# Fitting a nanobody to a YopX domain protein

How can one binder suit a surface that is both greasy and highly charged? This site, on a YopX protein domain-containing protein from Eubacteriales, sets tryptophan, leucine and valine on its strands beside loops rich in acidic and basic residues. A binder has to cover the nonpolar side chains while leaving the charges with partners or with water.

Every structure and every change in binding described here comes from computer prediction, and none is a laboratory measurement.

Target sequence: MLKKLNRFLKFDAEGFFAGKRFKAIGVQEWKDFETGKVLGKKIEVVIASDKTDYGCTDGEVISNVYEKLVFKVRKNEEIPMGAEVKPINPLCSVYGEYRNQLSIVCERIDVLGNAGK

Starting nanobody sequence: QVQLVESGGGLVQPGGSLRLSCAASGSIFRLSIMGWYRQAPGKQRELVAHIYTDGDTYYADSVKGRFTISRDNAKNTVYLQMNSLKPEDTAVYYCNERPLPLVDEDTGRPRGAGSWGQGTQVTVSS

The predicted pose of the binder on its target:
């Protein structure tokens, strides 16, 4: 019988983010809990579109549209509020008593917009 | 999981210097806060220094100006240069690694988060 398999489970960030569009709706300081050191910024986002397959059963549609996430970043160019954004190389950790909260640290956050120009 | 191996401890006279090294194995080193903690006999483990992913540092007041933490991301190694050592610096020194998603006040950082080395003894005695 295999032991400690849960130690090797990982959040599928590629699968979770690929089908979603996000809009920035807020910004806060990001701090180290132990020392109070300012690490960067927390960008509050809303899921503006969600095409992810959650394994819905017949007749049921499950979507996380309008749910909020926080994208944390050490250094980033200014992000206009309301802008569509994309998290780049997100590193994730699921937490909370009900395992329904997601901690997200991004290498950077790209602002999407007049890309077709 | 990251494995951490400390070295460089030893016996030194007051006023002396030592340099501790911590070799980390693991692909997430550049995304982790590295730190040194110490535990003296009969005391709780205490923070000595952190080095953040961008090179910024944090030092406990008791070591400011005497100790310097540094990191070499190419070698996955963190260092603690300890100068002007005092008898009260005597302790087992532990290297610690904390991934960035686990340091955030939102996660309520669990006790014992991250990885710890086995420790290296530093003894400052005349």
């Amino acid at each position: 019988m295999l032991k400690k398999l849960n130690r090797f489970l990982k959040f599928d960030a590629e699968g979770f983010f690929a089908g979603k569009r996000f809009k920035a709706i807020g910004v806060q300081e990001w701090k180290d809990f132990e020392t109070g050191k300012v690490l960067g910024k927390k960008i509050e986002v809303v899921i503006a579109s969600d095409k992810t397959d959650y394994g819905c059963t017949d007749g049921e549609v499950i979507s996380n549209v309008y749910e909020k996430l926080v994208f944390k970043v050490r250094k980033n160019e200014e992000i206009p509020m309301g802008a569509e954004v994309k998290p780049i190389n997100p590193l994730c950790s699921v937490y909370g008593e009900y395992r329904n909260q997601l901690s997200i640290v991004c290498e950077r956050i790209d602002v999407l917009g007049n890309a077709g120009k | 999981q990251v494995q951490l191996v400390e070295s460089g401890g030893g016996l030194v006279q007051p006023g002396g210097s030592l340099r501790l090294s911590c070799a980390a194995s693991g692909s997430i080193f550049r995304l982790s806060i590295m730190g040194w903690y110490r535990q003296a006999p009969g005391k709780q483990r205490e923070l000595v220094a952190h080095i953040y992913t961008d090179g910024d540092t944090y030092y406990a007041d008791s070591v400011k100006g005497r100790f310097t933490i540094s990191r070499d991301n190419a070698k996955n190694t963190v260092y603690l240069q300890m100068n002007s050592l005092k008898p009260e610096d005597t302790a087992v020194y532990y290297c610690n690694e904390r991934p960035l998603p686990l340091v955030d006040e939102d996660t309520g950082r669990p006790r014992g988060a991250g990885s710890w080395g086995q420790g290296t003894q530093v003894t400052v005695s005349s």

Residues are numbered sequentially along each chain, without an antibody numbering scheme. In the starting model, the nanobody's CDR2 loop meets the target's Asp32, Thr35, Lys37 and Arg74, while its CDR3 loop reaches over the strands that carry Trp30, Leu91 and Val105. Each trial makes one swap in the best design so far, called the incumbent.

## H50Y

What happens when the binder's His50, in CDR2, becomes tyrosine?

Predicted affinity is about the same, and the starting design remains the incumbent. Histidine only grazes the target's Asp32, Glu34 and Thr35, whereas the larger tyrosine rests against Thr35. However, the target's Glu34 loses its hydrogen bond with the binder's Tyr37 and its salt bridge with the binder's Arg98, and the binder's Glu105 parts from target Lys42. The added packing and the lost polar links may roughly cancel.

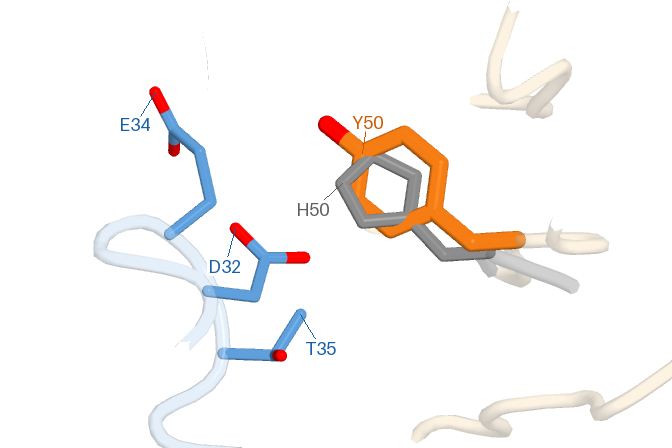
H50Y near the target's Asp32, Glu34 and Thr35, with the old side chain in gray, the new one in orange and target residues in blue. Here and below, any dashes link polar atoms that lie close in one sampled model; the text goes by what most predictions agree on, which may be fewer bonds.

## L100S

How does the binder fare with serine in place of Leu100, in CDR3?

The swap lowers predicted affinity and is dropped. Leucine lies against the target's Trp30 and Val105, both nonpolar strand residues. With serine, the model finds no reliable placement for the binder, so there are no new contacts to read. A small polar side chain probably cannot cover that greasy patch.

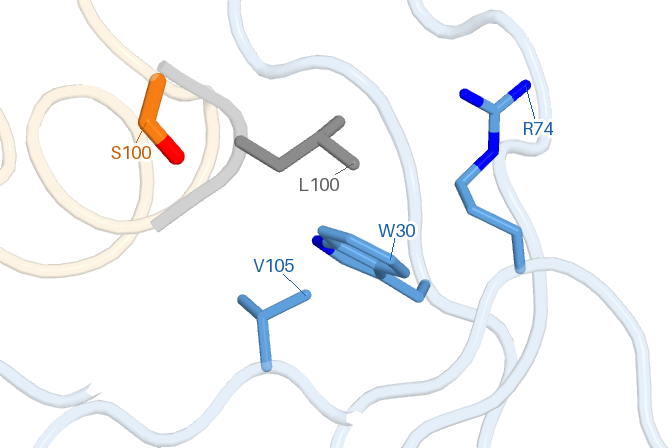
L100S with the target's Trp30, Arg74 and Val105.

## D106I

What does isoleucine do in place of the binder's Asp106, further along CDR3?

It leaves predicted affinity essentially unchanged, so the incumbent stays. Aspartate forms a salt bridge with the target's Lys42, which isoleucine cannot do. The binder shifts, and the backbones of its residues 105 and 106 form hydrogen bonds with the backbone of target Gly96. The binder's Asp104 and Glu105 also lose their salt bridges, to target Lys72 and Lys42 respectively. This stretch seems able to trade one set of contacts for another.

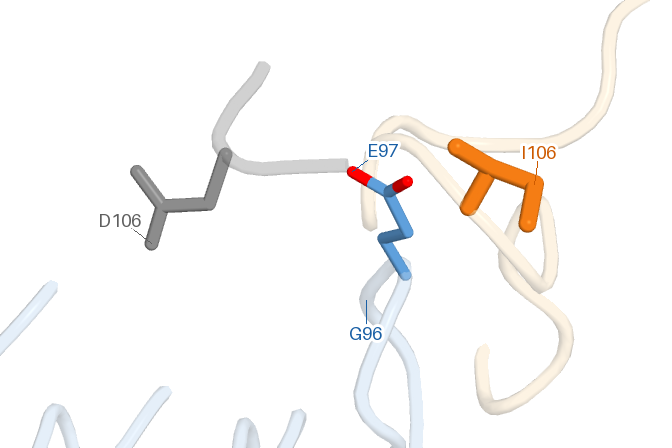
D106I with the target's Gly96 and Glu97, the old binder laid onto the new pose.

## D106W

And what about tryptophan at the same position?

Here predicted affinity is lower, and the swap is discarded. The bridge from the binder's Asp106 to target Lys42 is again impossible, but this time no dependable pose emerges. Since isoleucine removes the same charge without a predicted cost, the bulk of tryptophan's rings is the likelier cause.

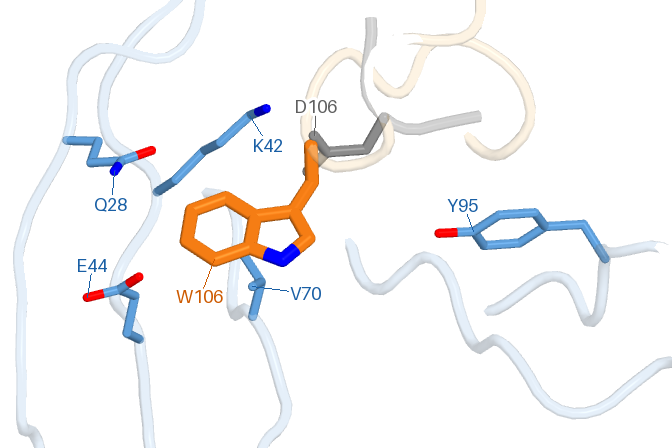
D106W with the target's Gln28, Lys42, Glu44, Val70 and Tyr95.

## Y58Q

What follows when glutamine replaces the binder's Tyr58, in CDR2?

Predicted affinity comes out lower, and Tyr58 stays. Its ring leans on Thr35 in a target loop, while the glutamine variant cannot be placed with confidence. Glutamine can still form hydrogen bonds, but it is flexible and has no broad, flat face, which may be what this contact needs.

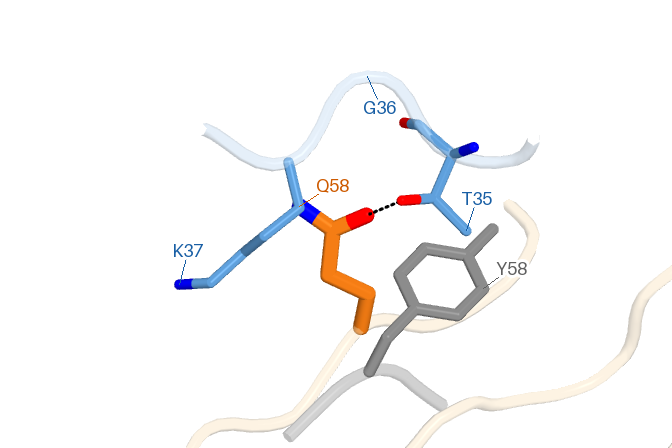
Y58Q with the target's Thr35, Gly36 and Lys37.

## D56Y

How does tyrosine compare with the binder's Asp56, also in CDR2?

The tyrosine variant has lower predicted affinity and is set aside. Aspartate both lies against the target's Lys37 and pairs with its positive charge. With tyrosine, the binder's position becomes uncertain. Losing the salt bridge is a plausible reason, although this swap cannot separate lost charge from added bulk.

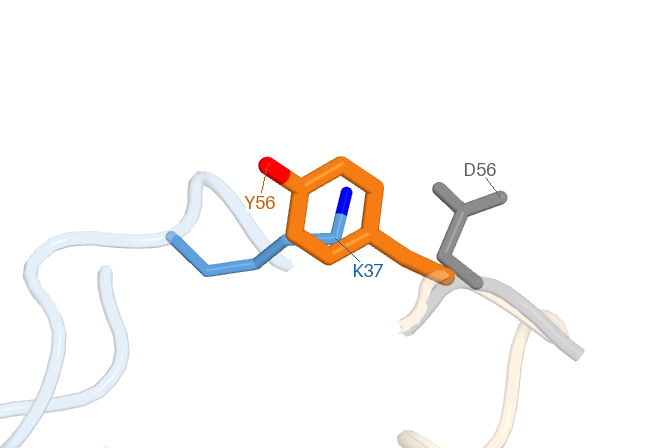
D56Y with the target's Lys37, the variant laid onto the earlier design's pose.

## T107R

What is the effect of turning the binder's Thr107, in CDR3, into arginine?

There is no clear change in predicted affinity, and threonine is retained. Both side chains sit against the target's Tyr95, and the new positive charge finds no salt bridge. Elsewhere, the binder's Leu100 loses touch with target Val105. Position 107 appears to accommodate a longer side chain without profiting from it.

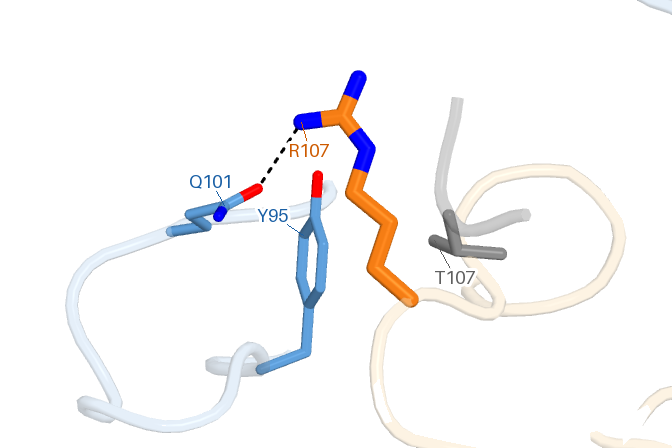
T107R with the target's Tyr95 and Gln101, the old binder laid onto the new pose.

## Y58F

What if the binder's Tyr58 becomes phenylalanine?

Predicted affinity holds about level, leaving the incumbent in place. Phenylalanine lies against the target's Thr35 just as tyrosine does. Nearby, the binder's His50 settles against target Glu34 and Thr35, while its Arg98 loses the bridge to Glu34. Taken with the glutamine trial, this suggests that the aromatic ring matters and the hydroxyl is dispensable.

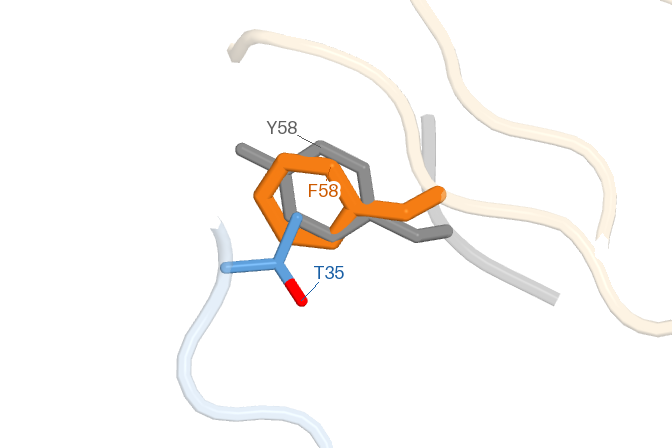
Y58F with the target's Thr35.

## L31I

What comes of exchanging the binder's Leu31, in CDR1, for isoleucine?

The two designs are about equal in predicted affinity, so the swap is not adopted. Leucine has no consistent contact with the target in this model, whereas isoleucine reaches target Val105. Meanwhile, the salt bridge between the binder's Asp104 and target Lys72 disappears. A new nonpolar contact does not by itself guarantee a predicted gain.

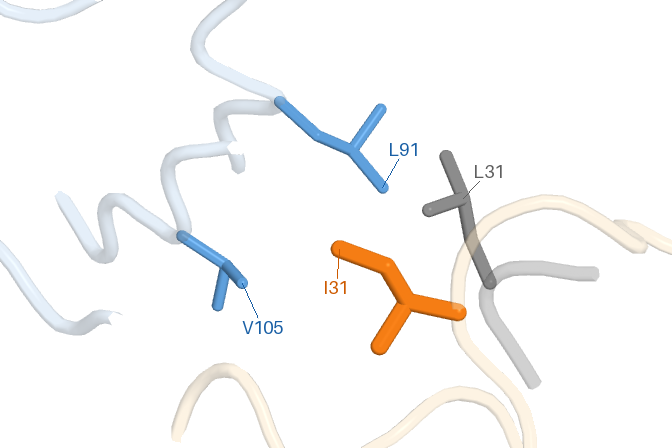
L31I with the target's Leu91 and Val105.

## D54I

How does the design respond when the binder's Asp54, in CDR2, becomes isoleucine?

Predicted affinity is higher, and this variant becomes the incumbent. Aspartate forms a salt bridge with the target's Arg74, while isoleucine nestles against both Arg74 and Lys75. Arginine and lysine carry their charges at the ends of hydrocarbon stems, which offer nonpolar surface. Covering those stems may be worth more here than a charge pair that has to compete with water.

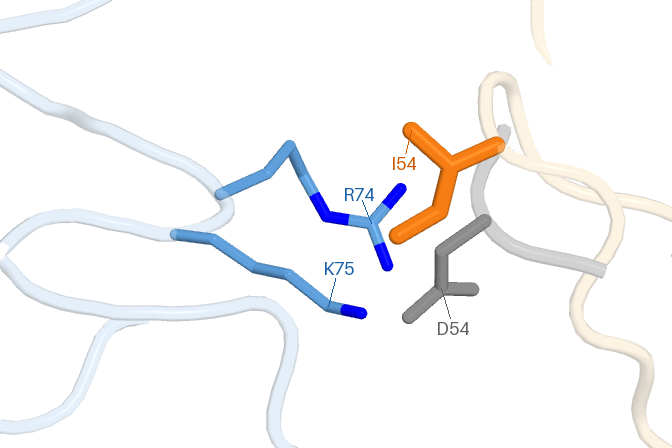
D54I with the target's Arg74 and Lys75.

## P101T

What happens with threonine in place of the binder's Pro101, in CDR3?

This swap raises predicted affinity and joins D54I in the incumbent. Proline touches the target's Leu91 and Val105 and makes a backbone hydrogen bond to target Ser103. Threonine keeps all of that, adds contact with target Cys92 and forms a hydrogen bond to target Ser93. Having both a methyl and a hydroxyl probably suits strands that mix nonpolar and polar side chains. Elsewhere, the binder's Asp104 gains a hydrogen bond to target Trp30, and its Asp106 loses the bridge to target Lys42.

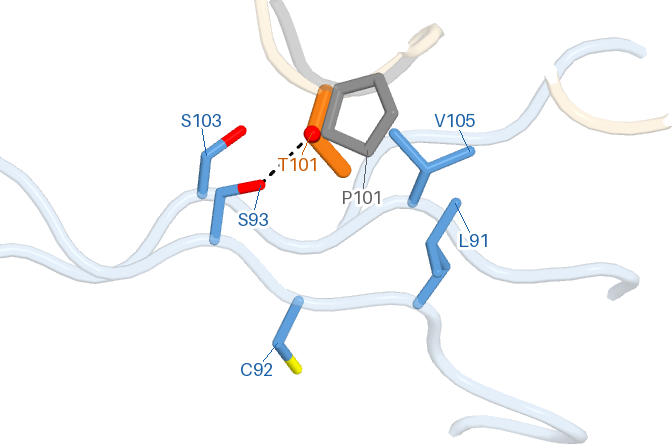
P101T with the target's Leu91, Cys92, Ser93, Ser103 and Val105.

## L31N

What does asparagine do in place of the binder's Leu31?

It gives higher predicted affinity and is carried forward. In the incumbent, Leu31 now touches the target's Leu91, and asparagine does the same. The binder's Leu100 loses contact with target Arg74, and its Val103 with target Trp30. These contacts do not explain the improvement.

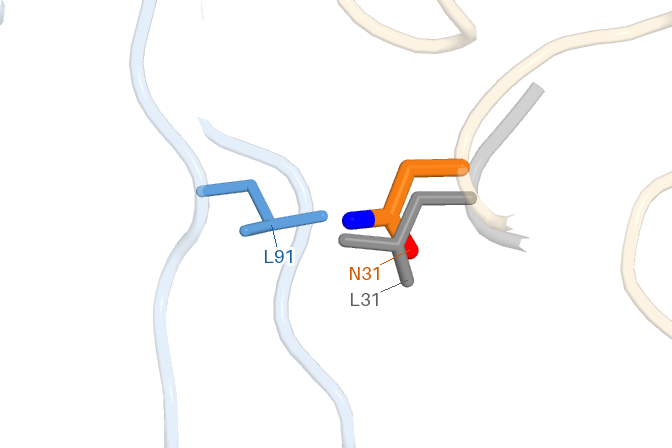
L31N with the target's Leu91.

## R98F

How does phenylalanine fare in place of the binder's Arg98, in CDR3?

Predicted affinity is much lower, and arginine stays. Arg98 forms a salt bridge with the target's Asp32 and lies against target Phe33, but phenylalanine makes no lasting contact. The binder shifts, bringing its Arg30 and Asn31 into hydrogen bonds with target Arg74. Its Tyr37 and His50 lose hydrogen bonds to target Glu34 and Asp32 respectively, and its Asp56 loses a bridge to Arg74. Arginine's charge probably anchors the binder on this acidic loop and keeps neighboring contacts aligned.

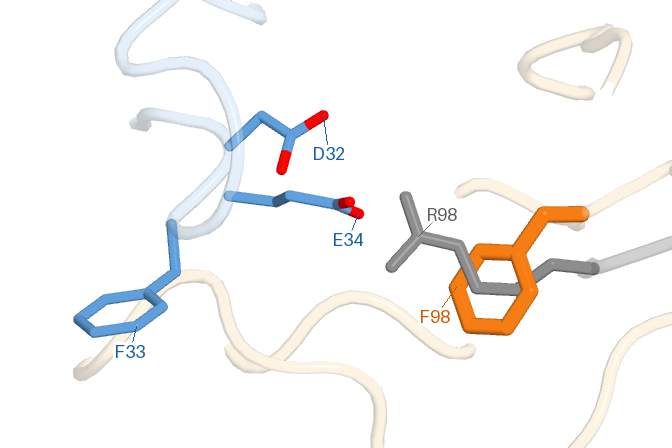
R98F with the target's Asp32, Phe33 and Glu34.

## I54R

What if the binder's Ile54 is replaced by arginine?

The result is a far lower predicted affinity, so isoleucine remains. Ile54 rests against the target's Arg74, whereas the arginine variant yields no trustworthy pose. The swap would put a positive charge beside target Arg74 and Lys75, making repulsion a likely cause. That fits the better showing of both aspartate and isoleucine here.

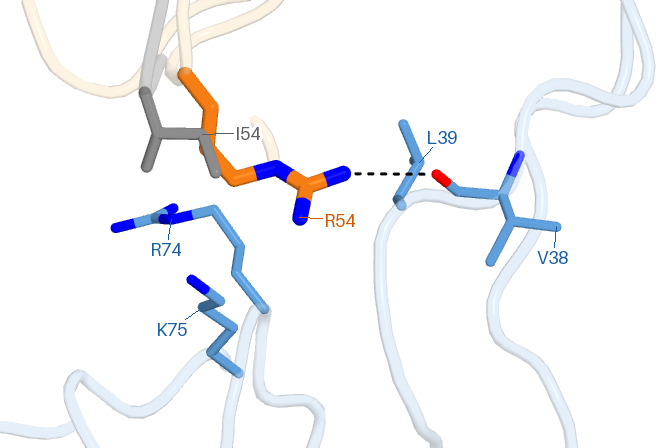
I54R with the target's Val38, Leu39, Arg74 and Lys75.

## L100I

What is the effect of isoleucine in place of the binder's Leu100?

Predicted affinity is higher, and the swap enters the incumbent. Both isomers lie against the target's Trp30 and Val105, so the contacts alone do not account for the gain. Isoleucine branches closer to the backbone and may fit the patch more snugly or steady the loop. Unlike serine, it keeps the position nonpolar.

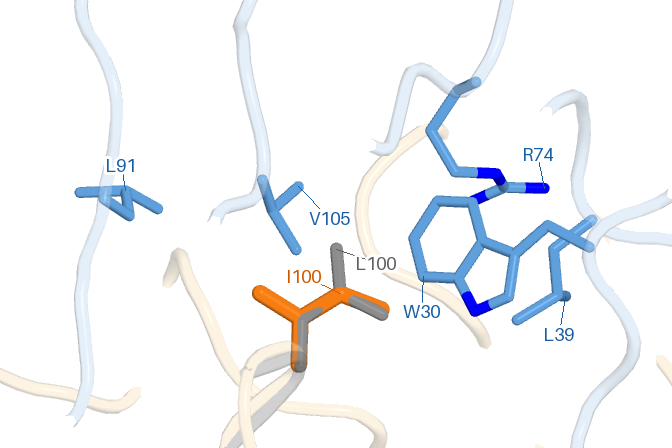
L100I with the target's Trp30, Leu39, Arg74, Leu91 and Val105.

## P110Y

What follows when the binder's Pro110, in CDR3, becomes tyrosine?

Predicted affinity hardly moves, and proline is kept. Proline has no persistent contact with the target, while tyrosine reaches target Tyr95 and Gly96. The pose shifts, and the binder's Leu102 meets target Ser93, its Val103 forms a backbone hydrogen bond with target Phe33, and its Asp104 bonds to target Trp30. In exchange, Arg98 and Asp104 lose their packing against Phe33, and Val103 leaves Tyr95. The contacts seem to be rearranged with little net benefit.

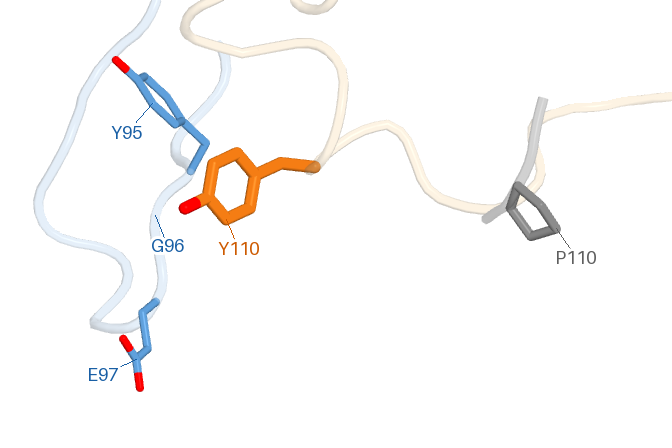
P110Y with the target's Tyr95, Gly96 and Glu97, the old binder laid onto the new pose.

## What does this target want from a binder?

The best design overall combines L31N, D54I, L100I and P101T. Its predicted affinity is much higher than that of the starting nanobody, and its interface is modelled with confidence.

Final nanobody sequence: QVQLVESGGGLVQPGGSLRLSCAASGSIFRNSIMGWYRQAPGKQRELVAHIYTIGDTYYADSVKGRFTISRDNAKNTVYLQMNSLKPEDTAVYYCNERPITLVDEDTGRPRGAGSWGQGTQVTVSS

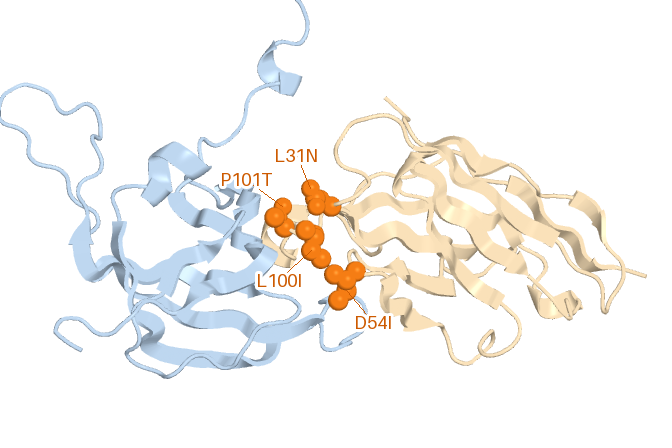
The whole final complex, with the target in pale blue, the binder in pale orange and the side chains that differ from the start as orange spheres.

On the target's strands, the predictions favor a branched nonpolar side chain at binder position 100, preferably isoleucine, against Trp30 and Val105. Beside it, they favor threonine at 101, which touches target Leu91 and hydrogen-bonds to target Ser93. Asparagine is preferred to leucine at binder position 31, for reasons that remain unclear.

At the target's loops, the predictions favor binder Arg98 against Asp32, binder Asp56 against Lys37, an aromatic ring at 58 against Thr35, and isoleucine at 54 along Arg74 and Lys75. The binder's Tyr52 hydrogen-bonds to target Asp32 and Thr35 in both the starting and final models, though no trial tests it.

The predictions weigh most heavily against phenylalanine at binder position 98 and arginine at 54, and also against serine at 100, glutamine at 58, tyrosine at 56 and tryptophan at 106. Binder positions 50, 107 and 110 accept the larger side chains tried there, but with no predicted gain.